Substitutions in a minibinder for phosphoribosylanthranilate isomerase

A loop lysine, with a long hydrocarbon stem and a positively charged tip, marks this site on N-(5'-phosphoribosyl)anthranilate isomerase from Cytophagales.

Target sequence: MKQLKLKVCGMRAPDNLQALDQIGPDFIGFIFYPKSTRYVSDFPDVTLEAQKVGVFVNETLEKVQEMAESCQLDLLQLHGSESVDYVRSLKEAGFRLIKVFSVTDSIPEAQMESYEPFVDFFLFDTKTPKYGGSGQKFNWEILKTYHLNKPFFLSGGIDLDDIAAIKALELPQLYAVDINSRFEQRPALKDIEKVKAFKELL

Starting binder: WPEDAGLNPGERREARRERAAERRWLRRLREELIRDFQQALRDFQRDGSEENRAALKFAAMYLTEQFEAQEMMR

Predicted starting complex, target first:
């Protein structure tokens, strides 16, 4: 069984960030979209062992590249409707990329195929407005229909009690689990002990 | 306020100011997101293009995120 990587997204406060990094997540996410409740307006001046992931939503190529350089981001997570040409431009500029696709009841593989040559990872976001309307949790079995070889991060309302079901999928392309809101005391303030408990179960 | 335990009076005053500022920022953001959603809805009603449909879905998503953040802070 390969060891799943851990990404913790939506970080902001420097002390919270330093405490998190001591737990040893593989990736820490920073949201650079001003309309997010977890928006980072002042990038913290801290040294981290974890890889830094910048999260962008339909931002200009110029701004994304500027932020990647100034914040020394290790990966760029493209969480909007960014085109294949946009993603290709960033890949050709030498960046490591995660392209996000929202998943509710099926994997959009035809669309994903055109992105695949230009990304290092996909991310499946299972938290959508439709989720609450159904009254049901995301059906992890849908992920078994993914047939591309590109590794992916799994995200979307993941909580402590989901990890056993996620591991039981035994999907070779499942690279990392991405956690955020279920592990917070407040928006962008993580419950460090809960994250530690999650990491210990991975 | 448990997070204020061990703070001197000046530190407690600063902590209260920071919490108040955060609440004001979240309120401003909510008003902006409501306006964004209303505009996206009007645009979609005028022109049902895929671009306007995607914009409406996007606006709804961030307004929902704001609502969830409010629940977390109660």
């Amino acid at each position: 069984m390969k060891q799943l990587k851990l990404k913790v997204c939506g970080m902001r406060a420097p002390d919270n960030l330093q405490a998190l990094d001591q737990i040893g997540p593989d990736f820490i996410g920073f949201i650079f979209y001003p309309k997010s409740t977890r928006y980072v307006s002042d990038f913290p001046d801290v040294t981290l062992e974890a890889q830094k992931v910048g999260v962008f939503v339909n931002e200009t190529l110029e701004k994304v590249q500027e932020m990647a350089e100034s914040c020394q981001l290790d990966l760029l997570q493209l969480h909007g409707s960014e085109s294949v040409d946009y993603v290709r431009s960033l890949k050709e500029a030498g960046f490591r990329l995660i392209k996000v696709f929202s998943v509710t009841d099926s994997i959009p593989e035809a669309q994903m195929e055109s992105y695949e040559p230009f990304v290092d990872f996909f991310l499946f976001d299972t938290k959508t407005p439709k989720y609450g309307g159904s009254g049901q949790k995301f059906n992890w079995e849908i992920l078994k229909t993914y047939h591309l070889n590109k590794p992916f991060f799994l995200s979307g309302g993941i909580d402590l009690d989901d990890i056993a079901a996620i591991k039981a999928l035994e999907l070779p392309q499942l690279y990392a689990v991405d956690i955020n809101s279920r592990f917070e005391q407040r928006p962008a303030l993580k419950d460090i002990e809960k994250v530690k408990a999650f990491k210990e179960l991975l | 306020w448990p997070e204020d335990a061990g703070l001197n009076p000046g530190e407690r005053r600063e902590a209260r100011r920071e919490r108040a500022a955060e609440r004001r920022w979240l309120r401003r953001l909510r008003e902006e997101l409501i306006r964004d959603f209303q505009q996206a809805l009007r645009d979609f009603q005028r022109d049902g293009s895929e671009e306007n449909r995607a914009a409406l879905k996007f606006a709804a998503m961030y307004l929902t995120e704001q609502f969830e953040a409010q629940e977390m802070m109660r």

All structures and changes in binding were computed, not measured. In the 74-residue starting design, the first helix placed Leu29, Leu33 and Asp36 against that lysine, Lys35, and Trp25 and Leu26 against target Thr37. The second helix ran from target Tyr33 to Arg186 and Pro187. Each round altered the parent sequence, meaning the best design so far.

Round 1. With M61Y, predicted engagement of the target persisted essentially unchanged. Met61, on the binder's second helix, had no stable contact, and tyrosine only grazed target Lys127, apparently too lightly to matter. The substitution was not kept.

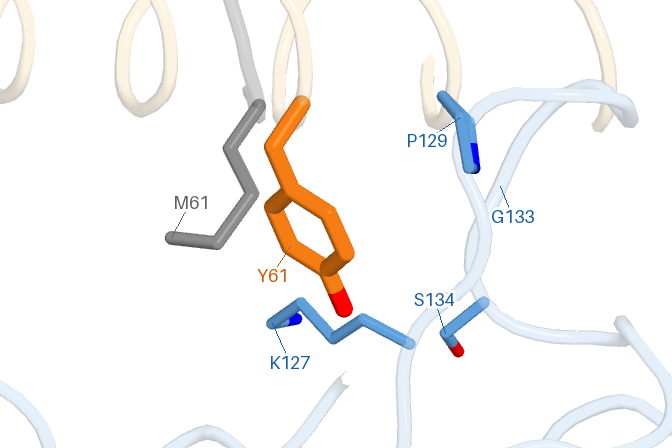
M61Y near target Lys127 and Pro129, with the old side chain gray, the new one orange and target residues blue. In every panel, a dashed line is a polar contact in that particular model; some don't hold up in repeat predictions, and the text doesn't count them.

Round 2. The predicted effect of E32D/D36L on binding was a large reduction. On the binder's first helix, Glu32 had brushed target Lys35 and Asp36 had formed a salt bridge with it. Shortening one acid and removing the other plausibly left the lysine poorly paired, though this round could not apportion the loss.

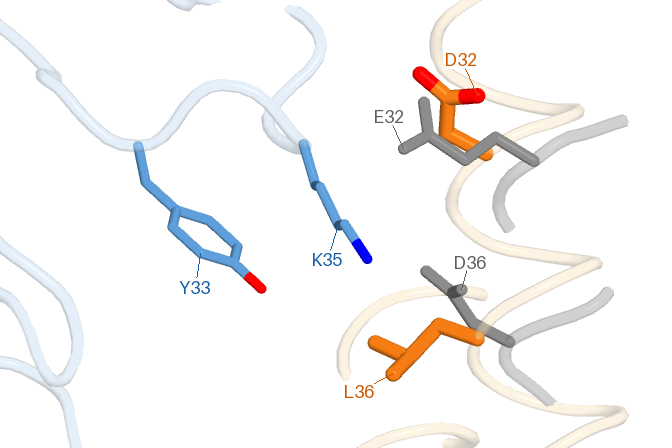
E32D/D36L overlaid on the parent pose, beside target Tyr33 and Lys35.

Round 3. Modelled binding strength for W25Y seemed lower than for the parent sequence. Binder Trp25 had rested against target Thr37. Tyrosine's smaller ring may cover that residue less fully, but the variant could not be placed reliably.

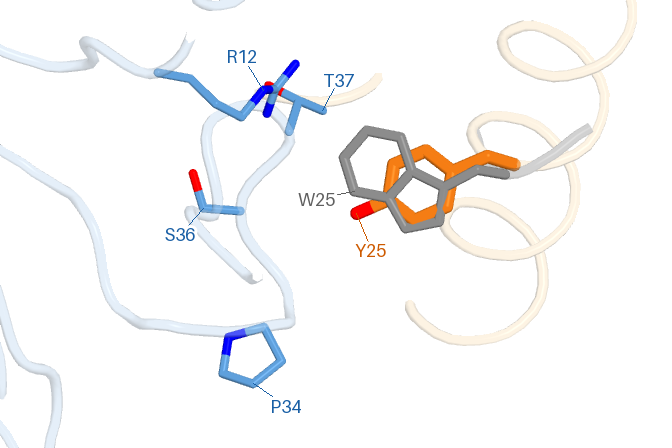
W25Y with target Arg12, Pro34, Ser36 and Thr37.

Round 4. For D36E, the computed result was a loss of binding relative to the parent sequence. Glutamate keeps the charge that paired with target Lys35 but adds a methylene group. The extra reach may have fitted poorly in this parent, although no dependable pose showed how.

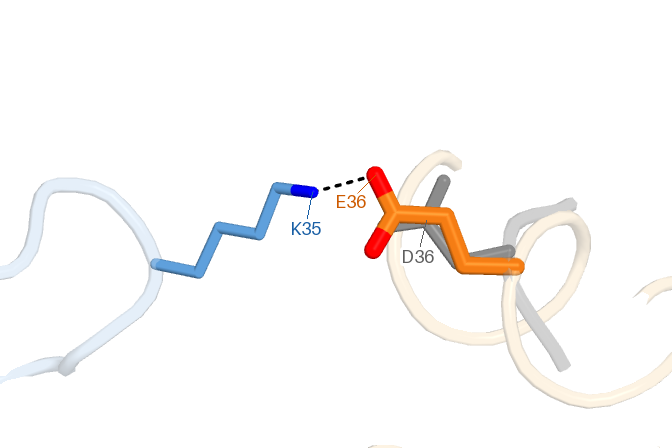
D36E beside target Lys35.

Round 5. E32K was predicted to hinder binding severely. Binder Glu32 had made only glancing contact with target Lys35, but charges act at a distance, so a second lysine could have repelled it.

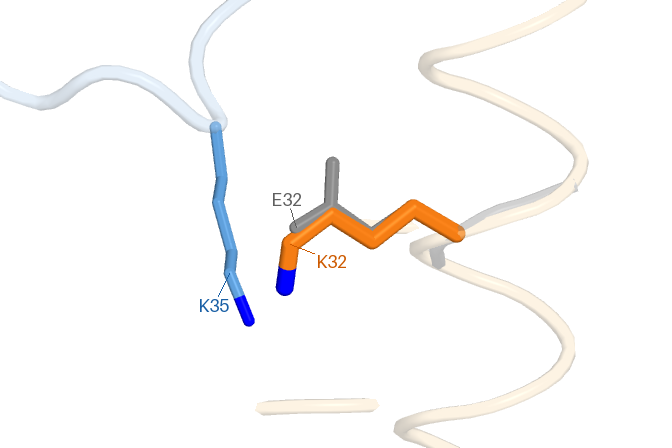
E32K superimposed on the parent pose, near target Lys35.

Round 6. With L29T/Y62L, modelled engagement waned. Binder Leu29 had lain against target Lys35 and Thr37, and binder Tyr62 against Tyr33 and Ser36. Both replacements are smaller and may have covered this loop less well, but neither was tested alone.

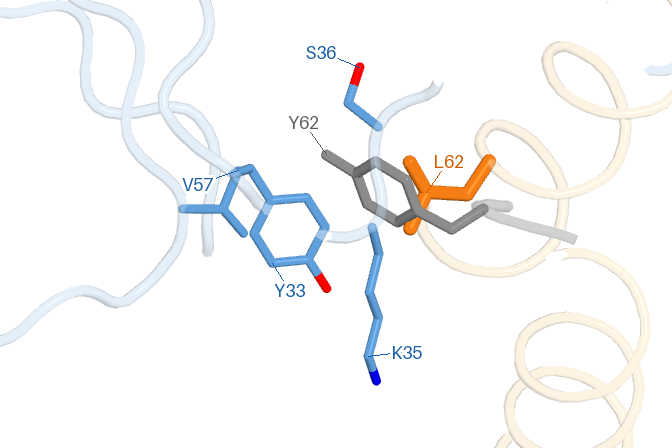
Y62L among target Tyr33, Lys35, Ser36 and Val57.

Round 7. The computed effect of D36L alone was a large reduction in binding. Leucine cannot form aspartate's salt bridge with target Lys35, which was the likely cause. This substitution could therefore have accounted for round 2 by itself.

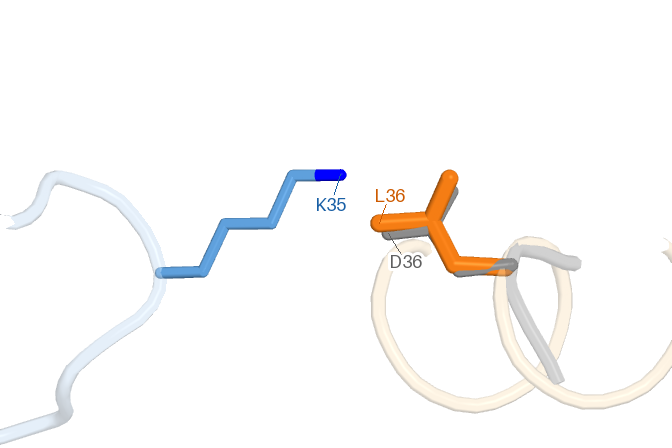
D36L laid onto the parent pose, next to target Lys35.

Round 8. Predicted binding strength for Y62D was higher than for the parent sequence. Binder Tyr62 had leaned on target Tyr33 and Ser36, whereas aspartate stayed against Tyr33 and hydrogen bonded to it. Binder Met72 also reached target Gln185. These gains perhaps outweighed the loss of binder Glu65's hydrogen bonds to target Ser36 and Thr37, and of binder Gln66's contact with Thr37. Y62D was carried forward.

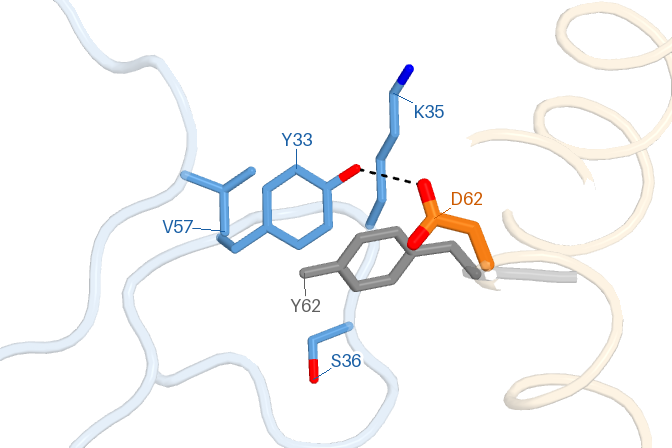
Y62D with target Tyr33, Lys35, Ser36 and Val57.

Round 9. For E22D/M73F, the result was a steep loss in predicted binding. Binder Glu22 had formed salt bridges with target Arg12 and Arg186, while binder Met73 had nestled against Arg186 and Pro187. A shorter acid might fall short of the arginines, and a rigid ring might crowd the loop. Either could have been responsible.

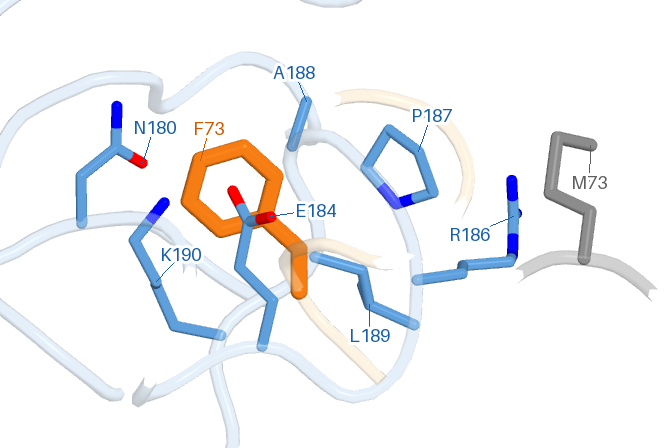
M73F overlaid on the parent pose, near target Glu184, Arg186 and Pro187.

Round 10. D62P greatly hindered modelled binding. Proline cannot reproduce aspartate's hydrogen bond to target Tyr33. It also lacks the backbone hydrogen that a helix relies on, so it may have distorted the binder's second helix.

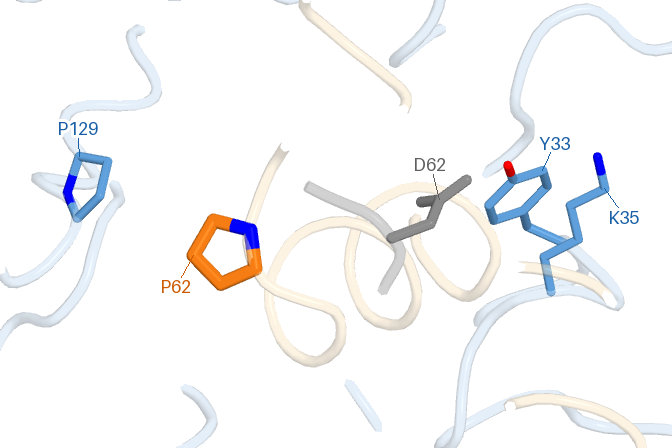
D62P placed on the parent pose, with target Tyr33, Lys35 and Pro129.

Round 11. With F58Y, predicted engagement fell sharply. In this parent, Phe58 on the second helix only skimmed target Ser81, so the contacts do not explain the drop. One possibility is that the added hydroxyl lacked room or a polar partner.

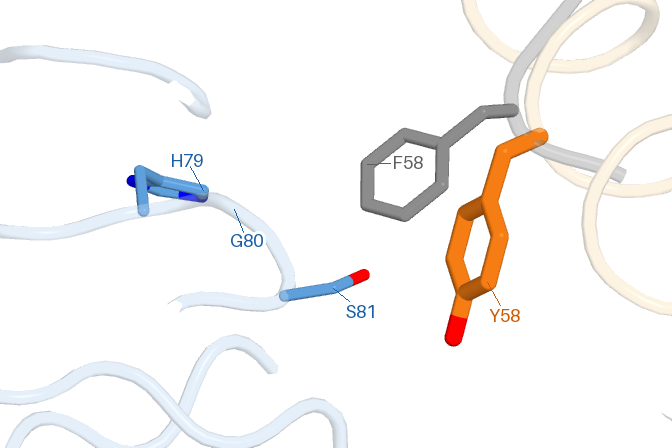
F58Y superimposed on the parent pose, beside target His79, Gly80 and Ser81.

Round 12. The predicted effect of D36E, now alongside Asp62, was roughly neutral. Glutamate preserved the salt bridge to target Lys35. Binder Met61 gained contact with target Pro129, and binder Arg19 met target Arg186, bringing like charges close. The contrast with round 4 suggested that tolerance for the longer acid depended on the rest of the binder. Asp36 stayed.

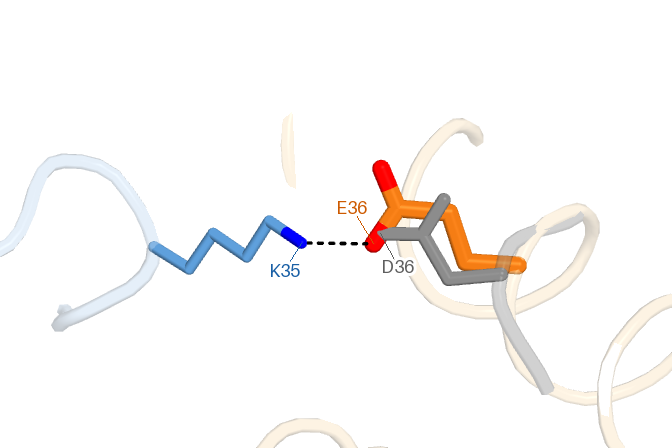
D36E and target Lys35.

Round 13. Computed binding strength for E65D was far lower than for the parent sequence. Glu65, on the second helix, had no persistent target contact in this parent, and the variant had no trustworthy pose, so the contacts leave the loss unexplained.

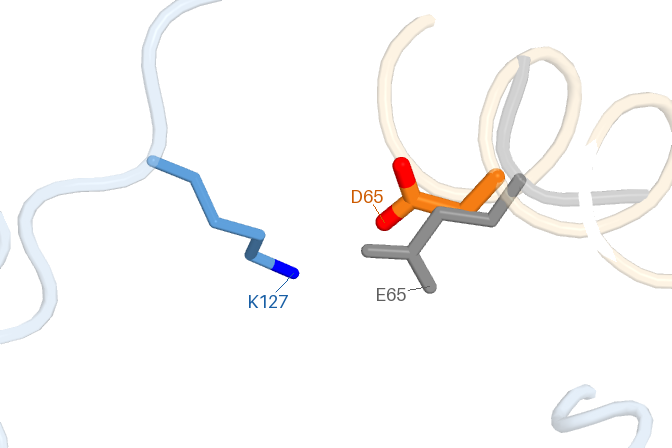
E65D laid over the parent pose, near target Lys127.

Round 14. For F58M, the result was a gain in predicted binding. Where phenylalanine had just reached target Ser81, methionine settled against Tyr33. Binder Asp62 added contact with target Lys35, and binder Glu65 regained its hydrogen bond to target Ser36. A flexible, nonpolar side chain may have let the helix seat better. F58M joined Y62D in the parent sequence.

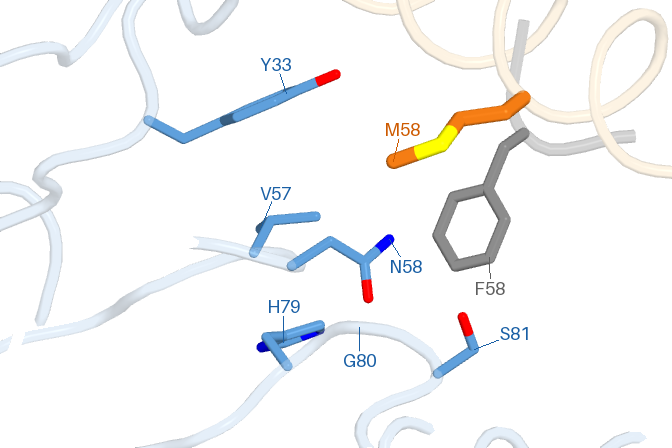
F58M among target Tyr33, Val57, His79 and Ser81.

Round 15. E65N/E68M was predicted to hinder binding badly. Binder Glu65 had hydrogen bonded to target Ser36 and the Thr37 backbone and formed a salt bridge with Arg38, while binder Glu68 had no steady partner. Shorter, uncharged asparagine probably could not sustain that network, though Met68 may have contributed.

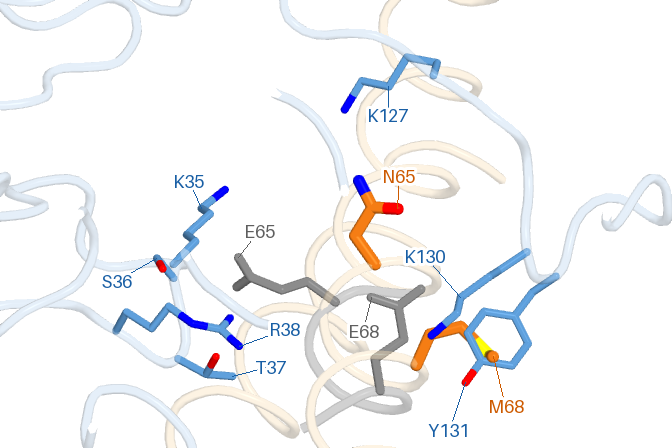
E65N/E68M overlaid on the parent pose, with target Ser36, Thr37, Arg38 and Lys127.

Round 16. With M61Y/D62Y, modelled engagement intensified. Binder Met61 had scarcely met target Lys127, but Tyr61 lay against it and hydrogen bonded to target Asp125. Restored Tyr62 contacted target Tyr33 and Ser36, giving up aspartate's hydrogen bond and its contact with Lys35. Binder Glu32 gained a salt bridge to Lys35 and binder Met58 reached target Val57, although binder Glu65 lost its bridge to Arg38. Both substitutions were kept. This variant differed from that of round 1 only at position 58, suggesting that Met58 helped Tyr61 find its partners.

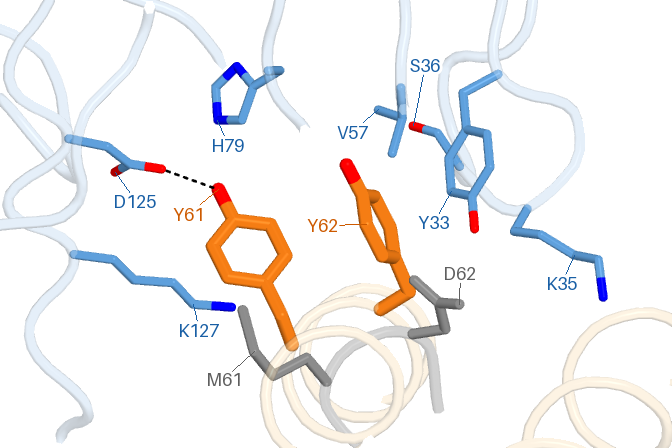
M61Y/D62Y with target Tyr33, Ser36, Asp125 and Lys127.

Round 17. The computed effect of M72F was a large reduction in binding. Near the end of the second helix, phenylalanine retained methionine's contacts with target Arg186 and Pro187 but traded Glu184 for Gln185. Binder Glu65 recovered its bridge to target Arg38 yet lost a hydrogen bond to Thr37, and binder Arg19 left Arg186. The stiff ring may have shifted the binder unfavorably.

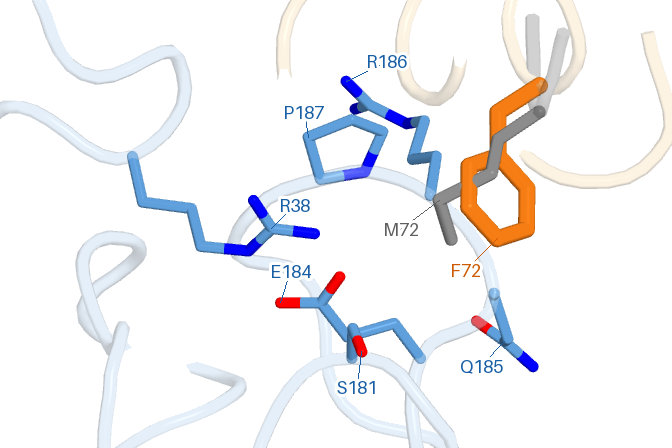
M72F beside target Glu184, Gln185, Arg186 and Pro187.

The best design came from round 16 and was predicted to bind far better than the start, with a confidently modelled interface. Because position 62 returned to tyrosine, its net change was F58M/M61Y.

Final binder: WPEDAGLNPGERREARRERAAERRWLRRLREELIRDFQQALRDFQRDGSEENRAALKMAAYYLTEQFEAQEMMR

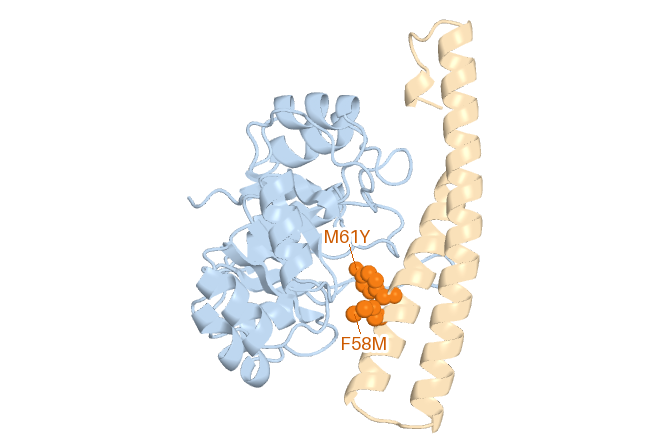
The final complex, with the target pale blue, the binder pale orange and the F58M/M61Y side chains as orange spheres.

Overall, the predictions favored acids at binder positions 32 and 36 around target Lys35, with Trp25 and leucines 26, 29 and 33 covering Lys35 and Thr37. On the second helix, they favored flexible methionine at 58 together with tyrosines at 61, facing target Asp125 and Lys127, and at 62, facing target Tyr33, where aspartate also served. Glutamate suited position 65 beside target Ser36 and Thr37, and position 22 between target Arg12 and Arg186. Methionines at 72 and 73 covered target Arg186 and Pro187.

The predictions argued against lysine at 32, leucine at 36, tyrosine at 25 or 58, proline at 62, a shorter acid at 65 and phenylalanine at 72. Substitutions at 22, 29, 68 and 73 lost ground only in pairs, so the needs of those positions remained less certain.